The starting design is a 66-residue minibinder that rests two helices against a bacterial histone acetyltransferase, HPA2. No experiment stands behind what follows: the structures and all effects on binding are computed.

Target sequence: MEIKPDDLSDQRVVALLEEHIDDMYRASPPESVHTLDLSALRSSDVSFWVLWQNETPVGCVALQEHENTWAEIKSMRSSNGHRGKGIGKQLLDYVLLVAKQRNYQYLRLETGCEDFFKPAREIYRRYGFVQRSPFADYADDPNSVFMEKAINPSFGEN

Starting binder: NPRERRAVSFFAQILGMAERRAAAGERDREFVRDIRERMEEQARRAGDPEALRDLEELIARVARLQ

Folding the sequences together gives this model.
């Protein structure tokens, strides 16, 4: 399996993103869904990658950069037929490497508090993400959990 | 109201997906009906005139899928 940047022109990738939208529709109130649409995913501050198994997209992830100093994990997704097969781990390992290479101080994310999102919350905790208050333009929401992980703490002046 | 505008944006994404599926011959009458009902419920709660106007346009679009 191979992780590659993607430009969102492939209908197989669009179908994977639509699975994500389907899941959000079933799991969360619409006011609590923060999914980036295709236009937003193509923005210059967003990097988007797909994990391929041969010709099949089996997962994806985006990083949205904030102020060149930290990034938000967005659109993290394993294909429905490949859940529980370590795809989330591969994608998260990859974005942690990218965050180190780009010298981000933090990775941050919003995820749901519903049972549907429990596996995501568990993997983030295993990776050292800790719960925090809302960041950027987010507000408190009973359906949202906000998490962060320090990557490259700014300590370099000494 | 940012929360109401977020809901409109999400319904637009869902409706776009339903329209693509219908064009591909993958019509799901129950899903389309559920989308419409949830948008109508959202519209009844709306306090933001711009969000309500946009939501009413989406409701008109989903009616064309039925």
């Amino acid at each position: 399996m191979e992780i590659k940047p993607d430009d969102l022109s492939d209908q197989r990738v669009v179908a994977l993103l639509e699975e994500h939208i389907d899941d959000m529709y079933r799991a969360s109130p619409p006011e609590s869904v923060h999914t980036l649409d295709l236009s937003a995913l193509r923005s210059s501050d967003v990097s988007f990658w797909v994990l391929w198994q041969n010709e099949t997209p089996v997962g994806c992830v985006a990083l949205q950069e904030h102020e060149n100093t930290w990034a938000e994990i967005k659109s993290m997704r394993s294909s429905n037929g490949h859940r529980g097969k370590g795809i989330g781990k591969q994608l998260l390992d990859y974005v942690l490497l990218v965050a180190k290479q780009r010298n981000y101080q933090y990775l941050r994310l919003e995820t749901g508090c519903e049972d549907f999102f429990k596996p995501a919350r568990e993997i983030y905790r295993r990776y050292g993400f800790v719960q925090r208050s809302p960041f950027a333009d987010y507000a408190d929401d009973p359906n949202s959990v906000f998490m962060e992980k320090a990557i490259n703490p700014s300590f370099g002046e000494n | 109201n940012p929360r109401e505008r977020r809901a409109v944006s999400f319904f637009a994404q869902i409706l776009g997906m339903a329209e693509r599926r219908a064009a591909a011959g993958e019509r799901d009458r129950e899903f389309v009906r559920d989308i419409r009902e949830r948008m109508e419920e959202q519209a009844r709660r709306a306090g933001d005139p711009e969000a309500l106007r946009d939501l009413e346009e989406l409701i008109a679009r989903v009616a064309r899928l039925q």

The binder's first helix supplies most of the contacts. Its Phe10 sits among the target's Ile21, Met24, Tyr25, Pro30 and Val33, while Arg6 and Gln13 hydrogen-bond to a neighboring loop. Binder arginines 3, 20 and 21 pair with the target's Asp141, Glu18 and Asp22, respectively. The second helix gathers Phe31, Asp34, Ile35 and Arg38 around the target's Tyr25, and its Arg45 reaches the target's Glu31.

Each variant makes replacements in the running best, which is initially this design.

## Position 38

Seemingly, changing arginine 38 to leucine leaves the predicted affinity far below that of the running best. The arginine, on the second helix, lies against the target's Tyr25 and hydrogen-bonds to its backbone. Leucine is shorter and its side chain cannot donate that bond, which may be why no reliable bound arrangement emerges. The starting design stays.

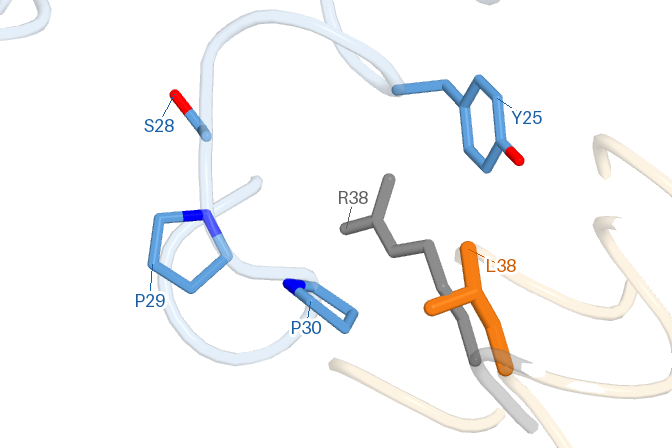
Arginine 38 to leucine, with the old side chain in gray, the new one in orange, and the target's Tyr25, Ser28, Pro29 and Pro30 in blue. In every panel, a dashed line is a polar contact in that particular model; the text counts only contacts that most of the models share.

## Positions 6 and 35

The variant with arginine 6 to glutamine and isoleucine 35 to asparagine looks, in the model, like a much worse binder than the running best. Arg6 normally lies along the target's Val33 and His34, hydrogen-bonding to His34 and the backbone of Glu31. Binder Ile35 bonds to the target's Tyr25 through its own backbone. The variant has no dependable placement, and either the shorter reach at 6 or the added polarity at 35 could be responsible. Both are dropped.

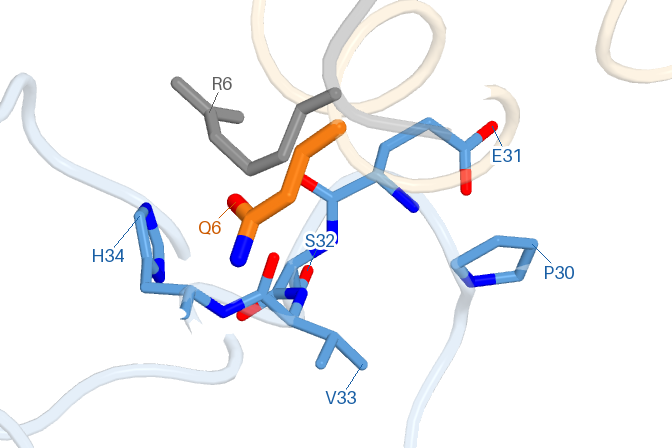
Arginine 6 to glutamine, overlaid on the earlier design's pose beside target residues Pro30 through His34.

## Positions 30 and 35

If you change glutamate 30 to aspartate and isoleucine 35 to valine, predicted binding goes up. Binder position 30 has no lasting contact with the target in either form. Val35 keeps the backbone hydrogen bond to the target's Tyr25 and now also packs against that residue, while binder Met17 gains contact with the target's Ile21. A snugger fit for the smaller valine is plausible, though the two replacements cannot be separated. Both enter the running best.

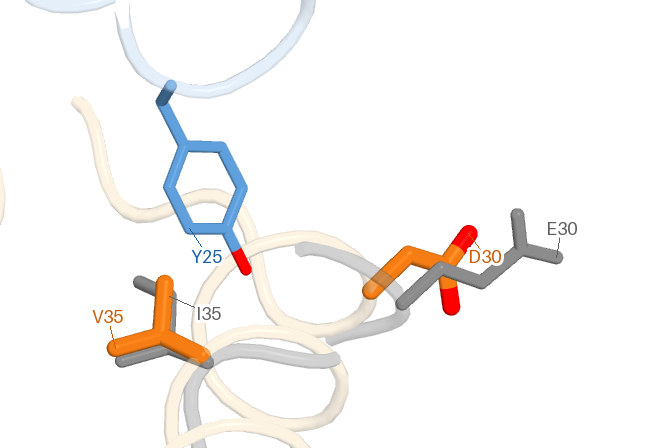
Isoleucine 35 to valine and glutamate 30 to aspartate, shown with the target's Tyr25.

## Positions 17 and 42

With methionine 17 to valine and glutamine 42 to histidine, the computed affinity is higher than that of the running best. Val17 keeps methionine's contacts with the target's Glu18 and Ile21 but no longer reaches Asp22. Where Gln42 only grazed the target's Pro30 and Glu31, histidine packs on the proline and hydrogen-bonds to the glutamate. Binder Arg38 also gains contact with that proline, while binder Arg21 loses a salt bridge to Glu18. The second helix appears better seated, but either replacement could drive the gain. Both are carried forward.

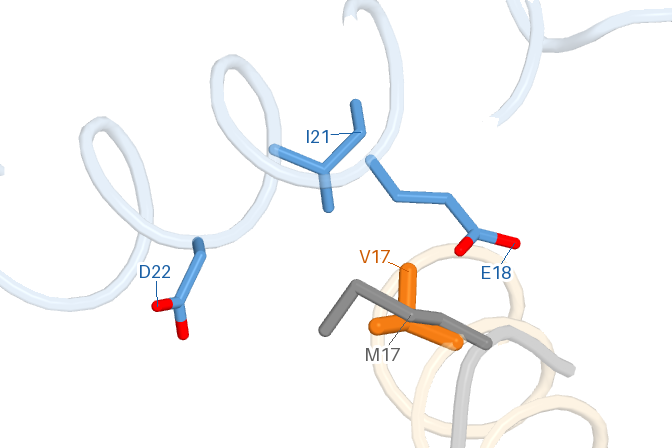
Methionine 17 to valine, beside the target's Glu18, Ile21 and Asp22.

## Positions 11 and 35

Phenylalanine 11 to isoleucine with valine 35 to phenylalanine looks like a far worse binder in the prediction. Ile11 still touches the target's Pro30. Phe35 still touches the target's Tyr25 but loses valine's backbone hydrogen bond. Elsewhere, binder Arg3, Gln13 and Arg20 lose interactions with the target's Glu31, Thr35 and Glu18, respectively. Such scattered losses suggest that the reshaped side chains disturb how the helices sit. Neither is kept.

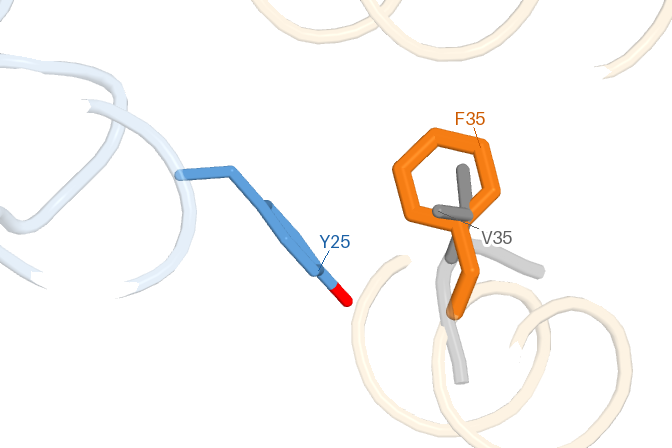
Valine 35 to phenylalanine, next to the target's Tyr25.

## Positions 11 and 21

Change phenylalanine 11 to isoleucine together with arginine 21 to tyrosine, and expected binding drops sharply. These replacements remove the ring that meets the target's Pro30 and the positive charge that pairs with its Asp22, and the model cannot place the variant with confidence. Ile11 has now appeared in two poor variants, which makes it a suspect, although it is never tried alone. The running best stands.

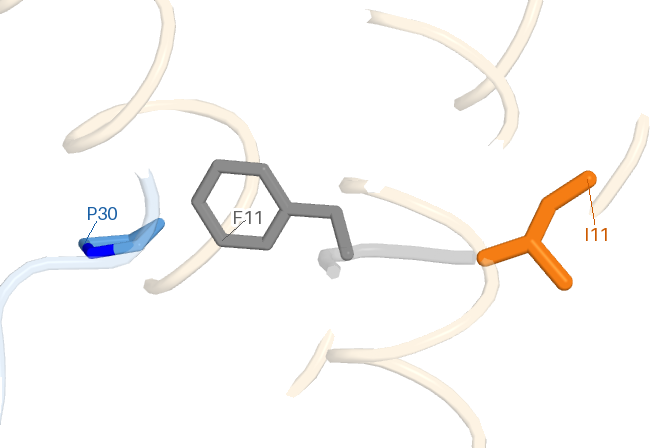
Phenylalanine 11 to isoleucine, overlaid on the earlier design's pose near the target's Pro30.

## Position 21

The predicted affinity of the arginine 21 to lysine variant is about the same as that of the running best. Lysine keeps the positive charge but forms no persistent contact, so the salt bridge to the target's Asp22 disappears at little apparent cost. That bridge seems dispensable, at least while a positive charge remains nearby. Arginine stays.

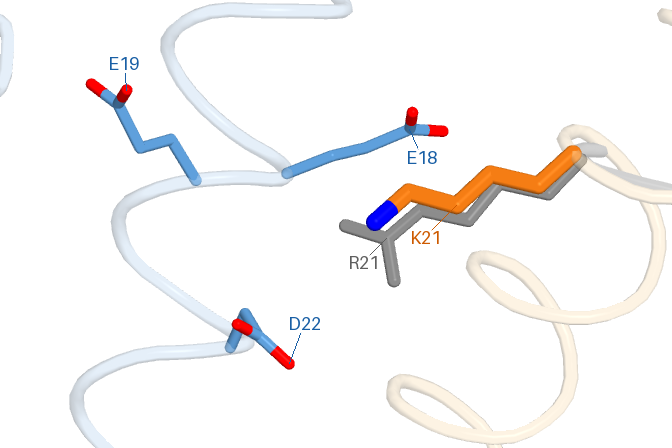
Arginine 21 to lysine, near the target's Glu18, Glu19 and Asp22.

## Positions 17 and 35

Valine 17 to aspartate with valine 35 to isoleucine gives what looks like a much worse binder by computation. Asp17 loses contact with the target's Ile21 and puts a negative charge close to Glu18 and Asp22. Ile35 keeps the backbone hydrogen bond to the target's Tyr25 but gives up the packing. Binder Ile14 gains contact with Asp22, and Arg20 stops packing on Glu18. Charge repulsion is the likeliest problem, though undoing the valine at 35 may contribute. Both replacements are discarded.

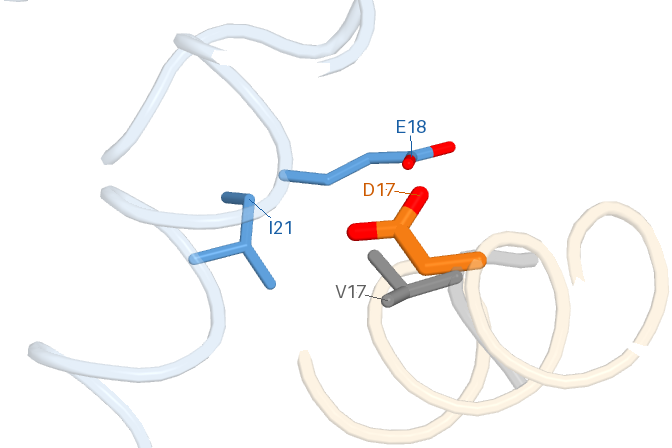
Valine 17 to aspartate, beside the target's Glu18 and Ile21.

## Positions 13 and 38

If you change glutamine 13 to phenylalanine and arginine 38 to glutamine, modelled binding falls a long way. Phe13 still packs on the target's Ile21 and Asp37, but cannot make glutamine's hydrogen bonds to the side chain and backbone of Thr35. Gln38 only brushes the target's Tyr25, giving up arginine's hydrogen bond and its contact with Pro30. Binder Val17 also loses the target's Ile21. Each helix has shed a polar anchor, and either loss could matter. Neither replacement stays.

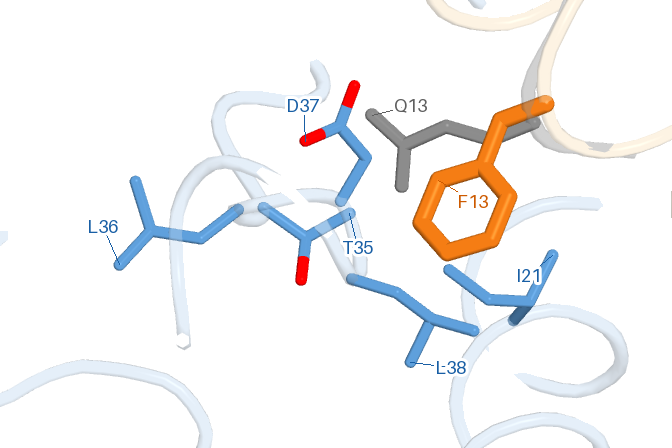
Glutamine 13 to phenylalanine, with the target's Ile21 and Thr35 through Leu38.

## Position 14

For isoleucine 14 to valine, the calculated affinity comes out higher than that of the running best. Isoleucine on the first helix touches the target's Ile21 and Tyr25, whereas valine, one carbon smaller, touches only Tyr25. The contacts do not explain the gain, though relief of crowding is possible. Val14 joins the running best.

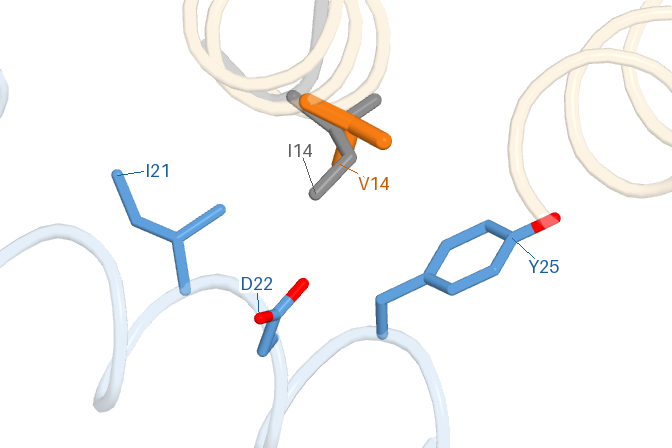
Isoleucine 14 to valine, facing the target's Ile21, Asp22 and Tyr25.

## Position 40

The glutamate 40 to glutamine variant looks like neither a better nor a worse binder in the model. Neither side chain has a regular partner on the target, so removing this charge from the second helix presumably changes little at the interface. Glutamate is retained.

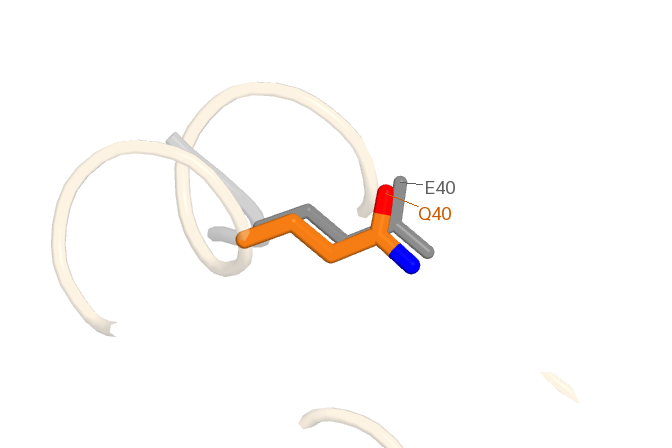
Glutamate 40 to glutamine, with no target residue close enough to draw.

## Position 31

Change phenylalanine 31 to lysine, and predicted binding rises. The phenylalanine simply packs on the target's Tyr25. Lysine keeps that contact and adds a salt bridge to the target's Asp22, although binder Arg38 loses touch with the target's Pro30. Lysine probably suits this spot because its hydrocarbon stem can lie against a ring while its charged tip reaches an acid. It is carried forward.

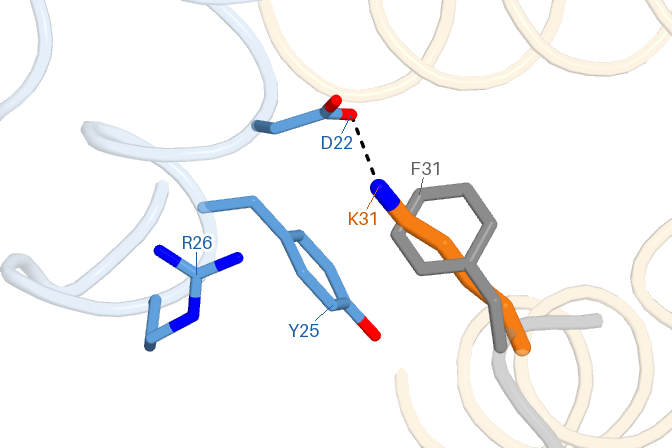
Phenylalanine 31 to lysine, near the target's Asp22, Tyr25 and Arg26.

## Position 42

Histidine 42 to tyrosine seemingly leaves the computed affinity about level with that of the running best. Tyrosine still packs on the target's Pro30 but drops the hydrogen bond to Glu31, while binder Asp34 gains a bond from its backbone to the target's Tyr25. The changes may offset each other, or a ring against the proline may be enough. Histidine stays.

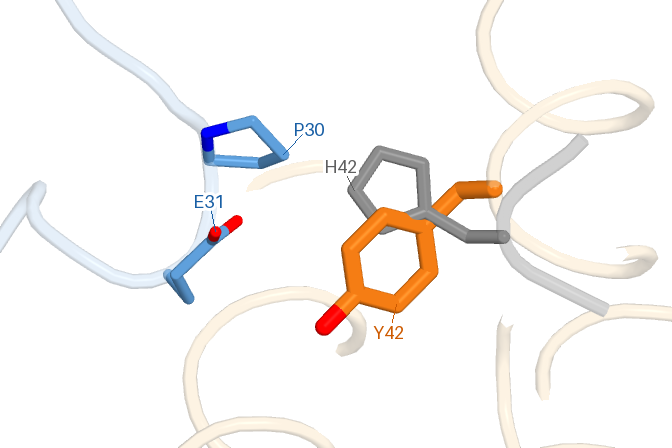
Histidine 42 to tyrosine, beside the target's Pro30 and Glu31.

## Positions 10 and 38

The variant with phenylalanine 10 to leucine and arginine 38 to tyrosine is predicted to be a far worse binder. No trustworthy bound structure appears. Leucine is hydrophobic but may be too small to span the target's patch of Ile21, Met24, Tyr25, Pro30 and Val33. Tyrosine, meanwhile, replaces the arginine that bonds to the backbone of the target's Tyr25. The blame cannot be divided, and both are dropped.

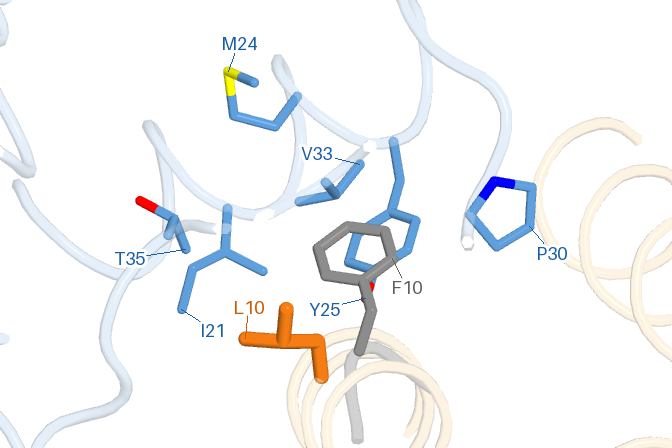
Phenylalanine 10 to leucine, among the target's Ile21, Met24, Tyr25, Pro30, Val33 and Thr35.

## Position 7

If you change alanine 7 to leucine, expected binding goes down. Leucine touches the same target residues, Pro30 and Glu31, so its bulk buys no new partner, and binder His42 loses its hydrogen bond to that glutamate. Since Tyr42 does without this bond at little cost, crowding may be the better explanation. Alanine remains.

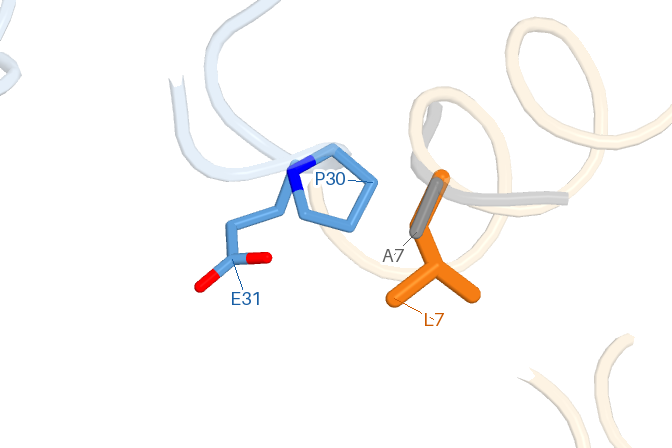
Alanine 7 to leucine, against the target's Pro30 and Glu31.

## Positions 10 and 11

With phenylalanine 10 to glutamine and phenylalanine 11 to tryptophan, modelled affinity is much lower than that of the running best. Gln10 keeps the target's Pro30 and Val33 but loses Ile21, Met24 and Tyr25. Trp11 reaches Tyr25 as well as Pro30, and binder Arg38 gains a hydrogen bond to Tyr25, but His42 loses its hold on the target's Pro30 and Glu31. The added contacts apparently cannot make up for the losses, which include much of the hydrophobic patch. Both phenylalanines stay.

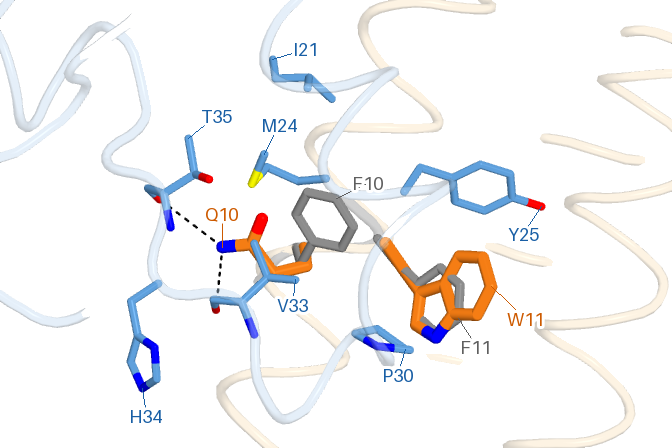
Phenylalanine 10 to glutamine and phenylalanine 11 to tryptophan, with target residues including Ile21, Met24, Tyr25, Pro30 and Val33.

## Positions 38 and 42

Arginine 38 to tyrosine with histidine 42 to glycine looks like a much worse binder in the calculation. Tyr38 packs on the target's Tyr25 and Pro30 but lacks arginine's hydrogen bond to the target backbone. Gly42 loses histidine's contacts with Pro30 and Glu31, and glycine also tends to weaken helices. The binder shifts on the target, consistent with its second helix losing its grip. The running best is unchanged.

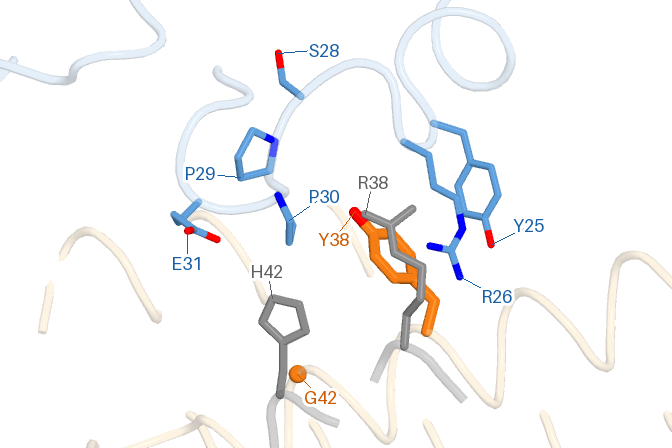
Arginine 38 to tyrosine and histidine 42 to glycine, with the target's Tyr25, Arg26 and Ser28 through Glu31.

## Positions 10 and 20

Change phenylalanine 10 to lysine and arginine 20 to alanine, and predicted binding falls steeply. The model finds no convincing placement. Lysine puts a charge where the ring met the target's hydrophobic patch, and alanine removes the packing and salt bridge with the target's Glu18. Every variant lacking Phe10 fares badly, which points to that position, though each carries a second replacement. Neither is kept.

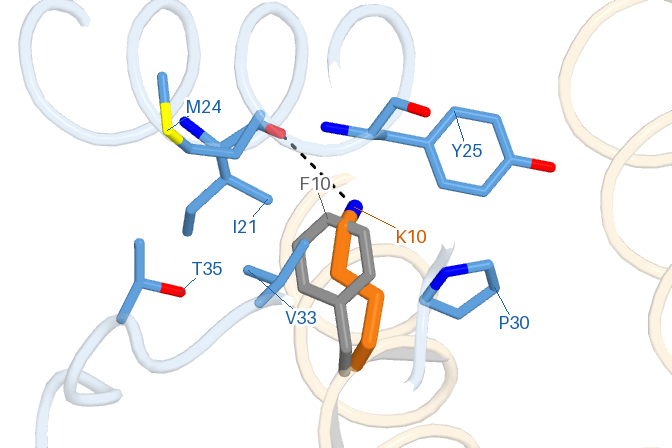
Phenylalanine 10 to lysine, among the target's Ile21, Met24, Tyr25, Pro30, Val33 and Thr35.

## What this target wants

The overall best is the running best that emerged with Lys31, and it also carries Val14, Val17, Asp30, Val35 and His42. It is predicted to bind far better than the starting design, with a confidently modelled interface.

Final binder: NPRERRAVSFFAQVLGVAERRAAAGERDRDKVRDVRERMEEHARRAGDPEALRDLEELIARVARLQ

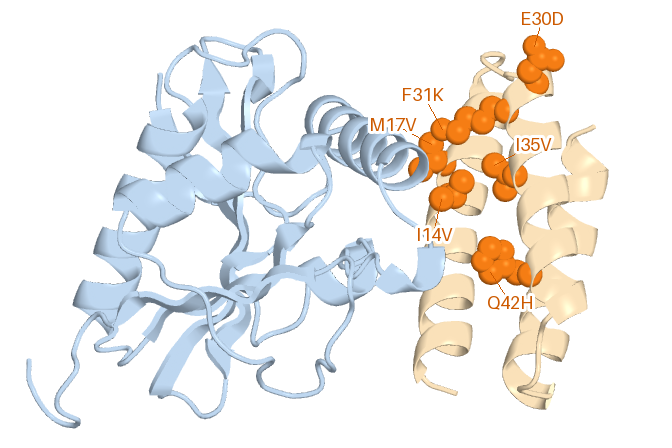
The whole final complex, with the target in pale blue, the binder in pale orange, and side chains that differ from the start as orange spheres.

The predictions favor a hydrophobic center, with binder Phe10 on the patch formed by the target's Ile21, Met24, Tyr25, Pro30 and Val33, and Phe11 beside the proline. Around it they favor compact side chains: alanine at 7 and valine at 14, with valine also at 17 and 35, although those two arrived in pairs.

At the rim, they favor side chains that both pack and make polar bonds. Binder Arg38 holds the backbone of the target's Tyr25, and Lys31 lies against that tyrosine while reaching Asp22. Binder Arg6 and Gln13 hold the target's loop, and Arg20 pairs with Glu18, though none of these three is changed alone. Position 42 accepts histidine or tyrosine against the target's Pro30, position 21 accepts arginine or lysine, and position 40 tolerates losing its charge.

The predictions argue against replacing Phe10 or Arg38, adding bulk at 7 or 35, stripping the side chain from 42, and placing a negative charge beside the target's Glu18 and Asp22. Of these warnings, only those for positions 7 and 38 rest on a replacement made alone.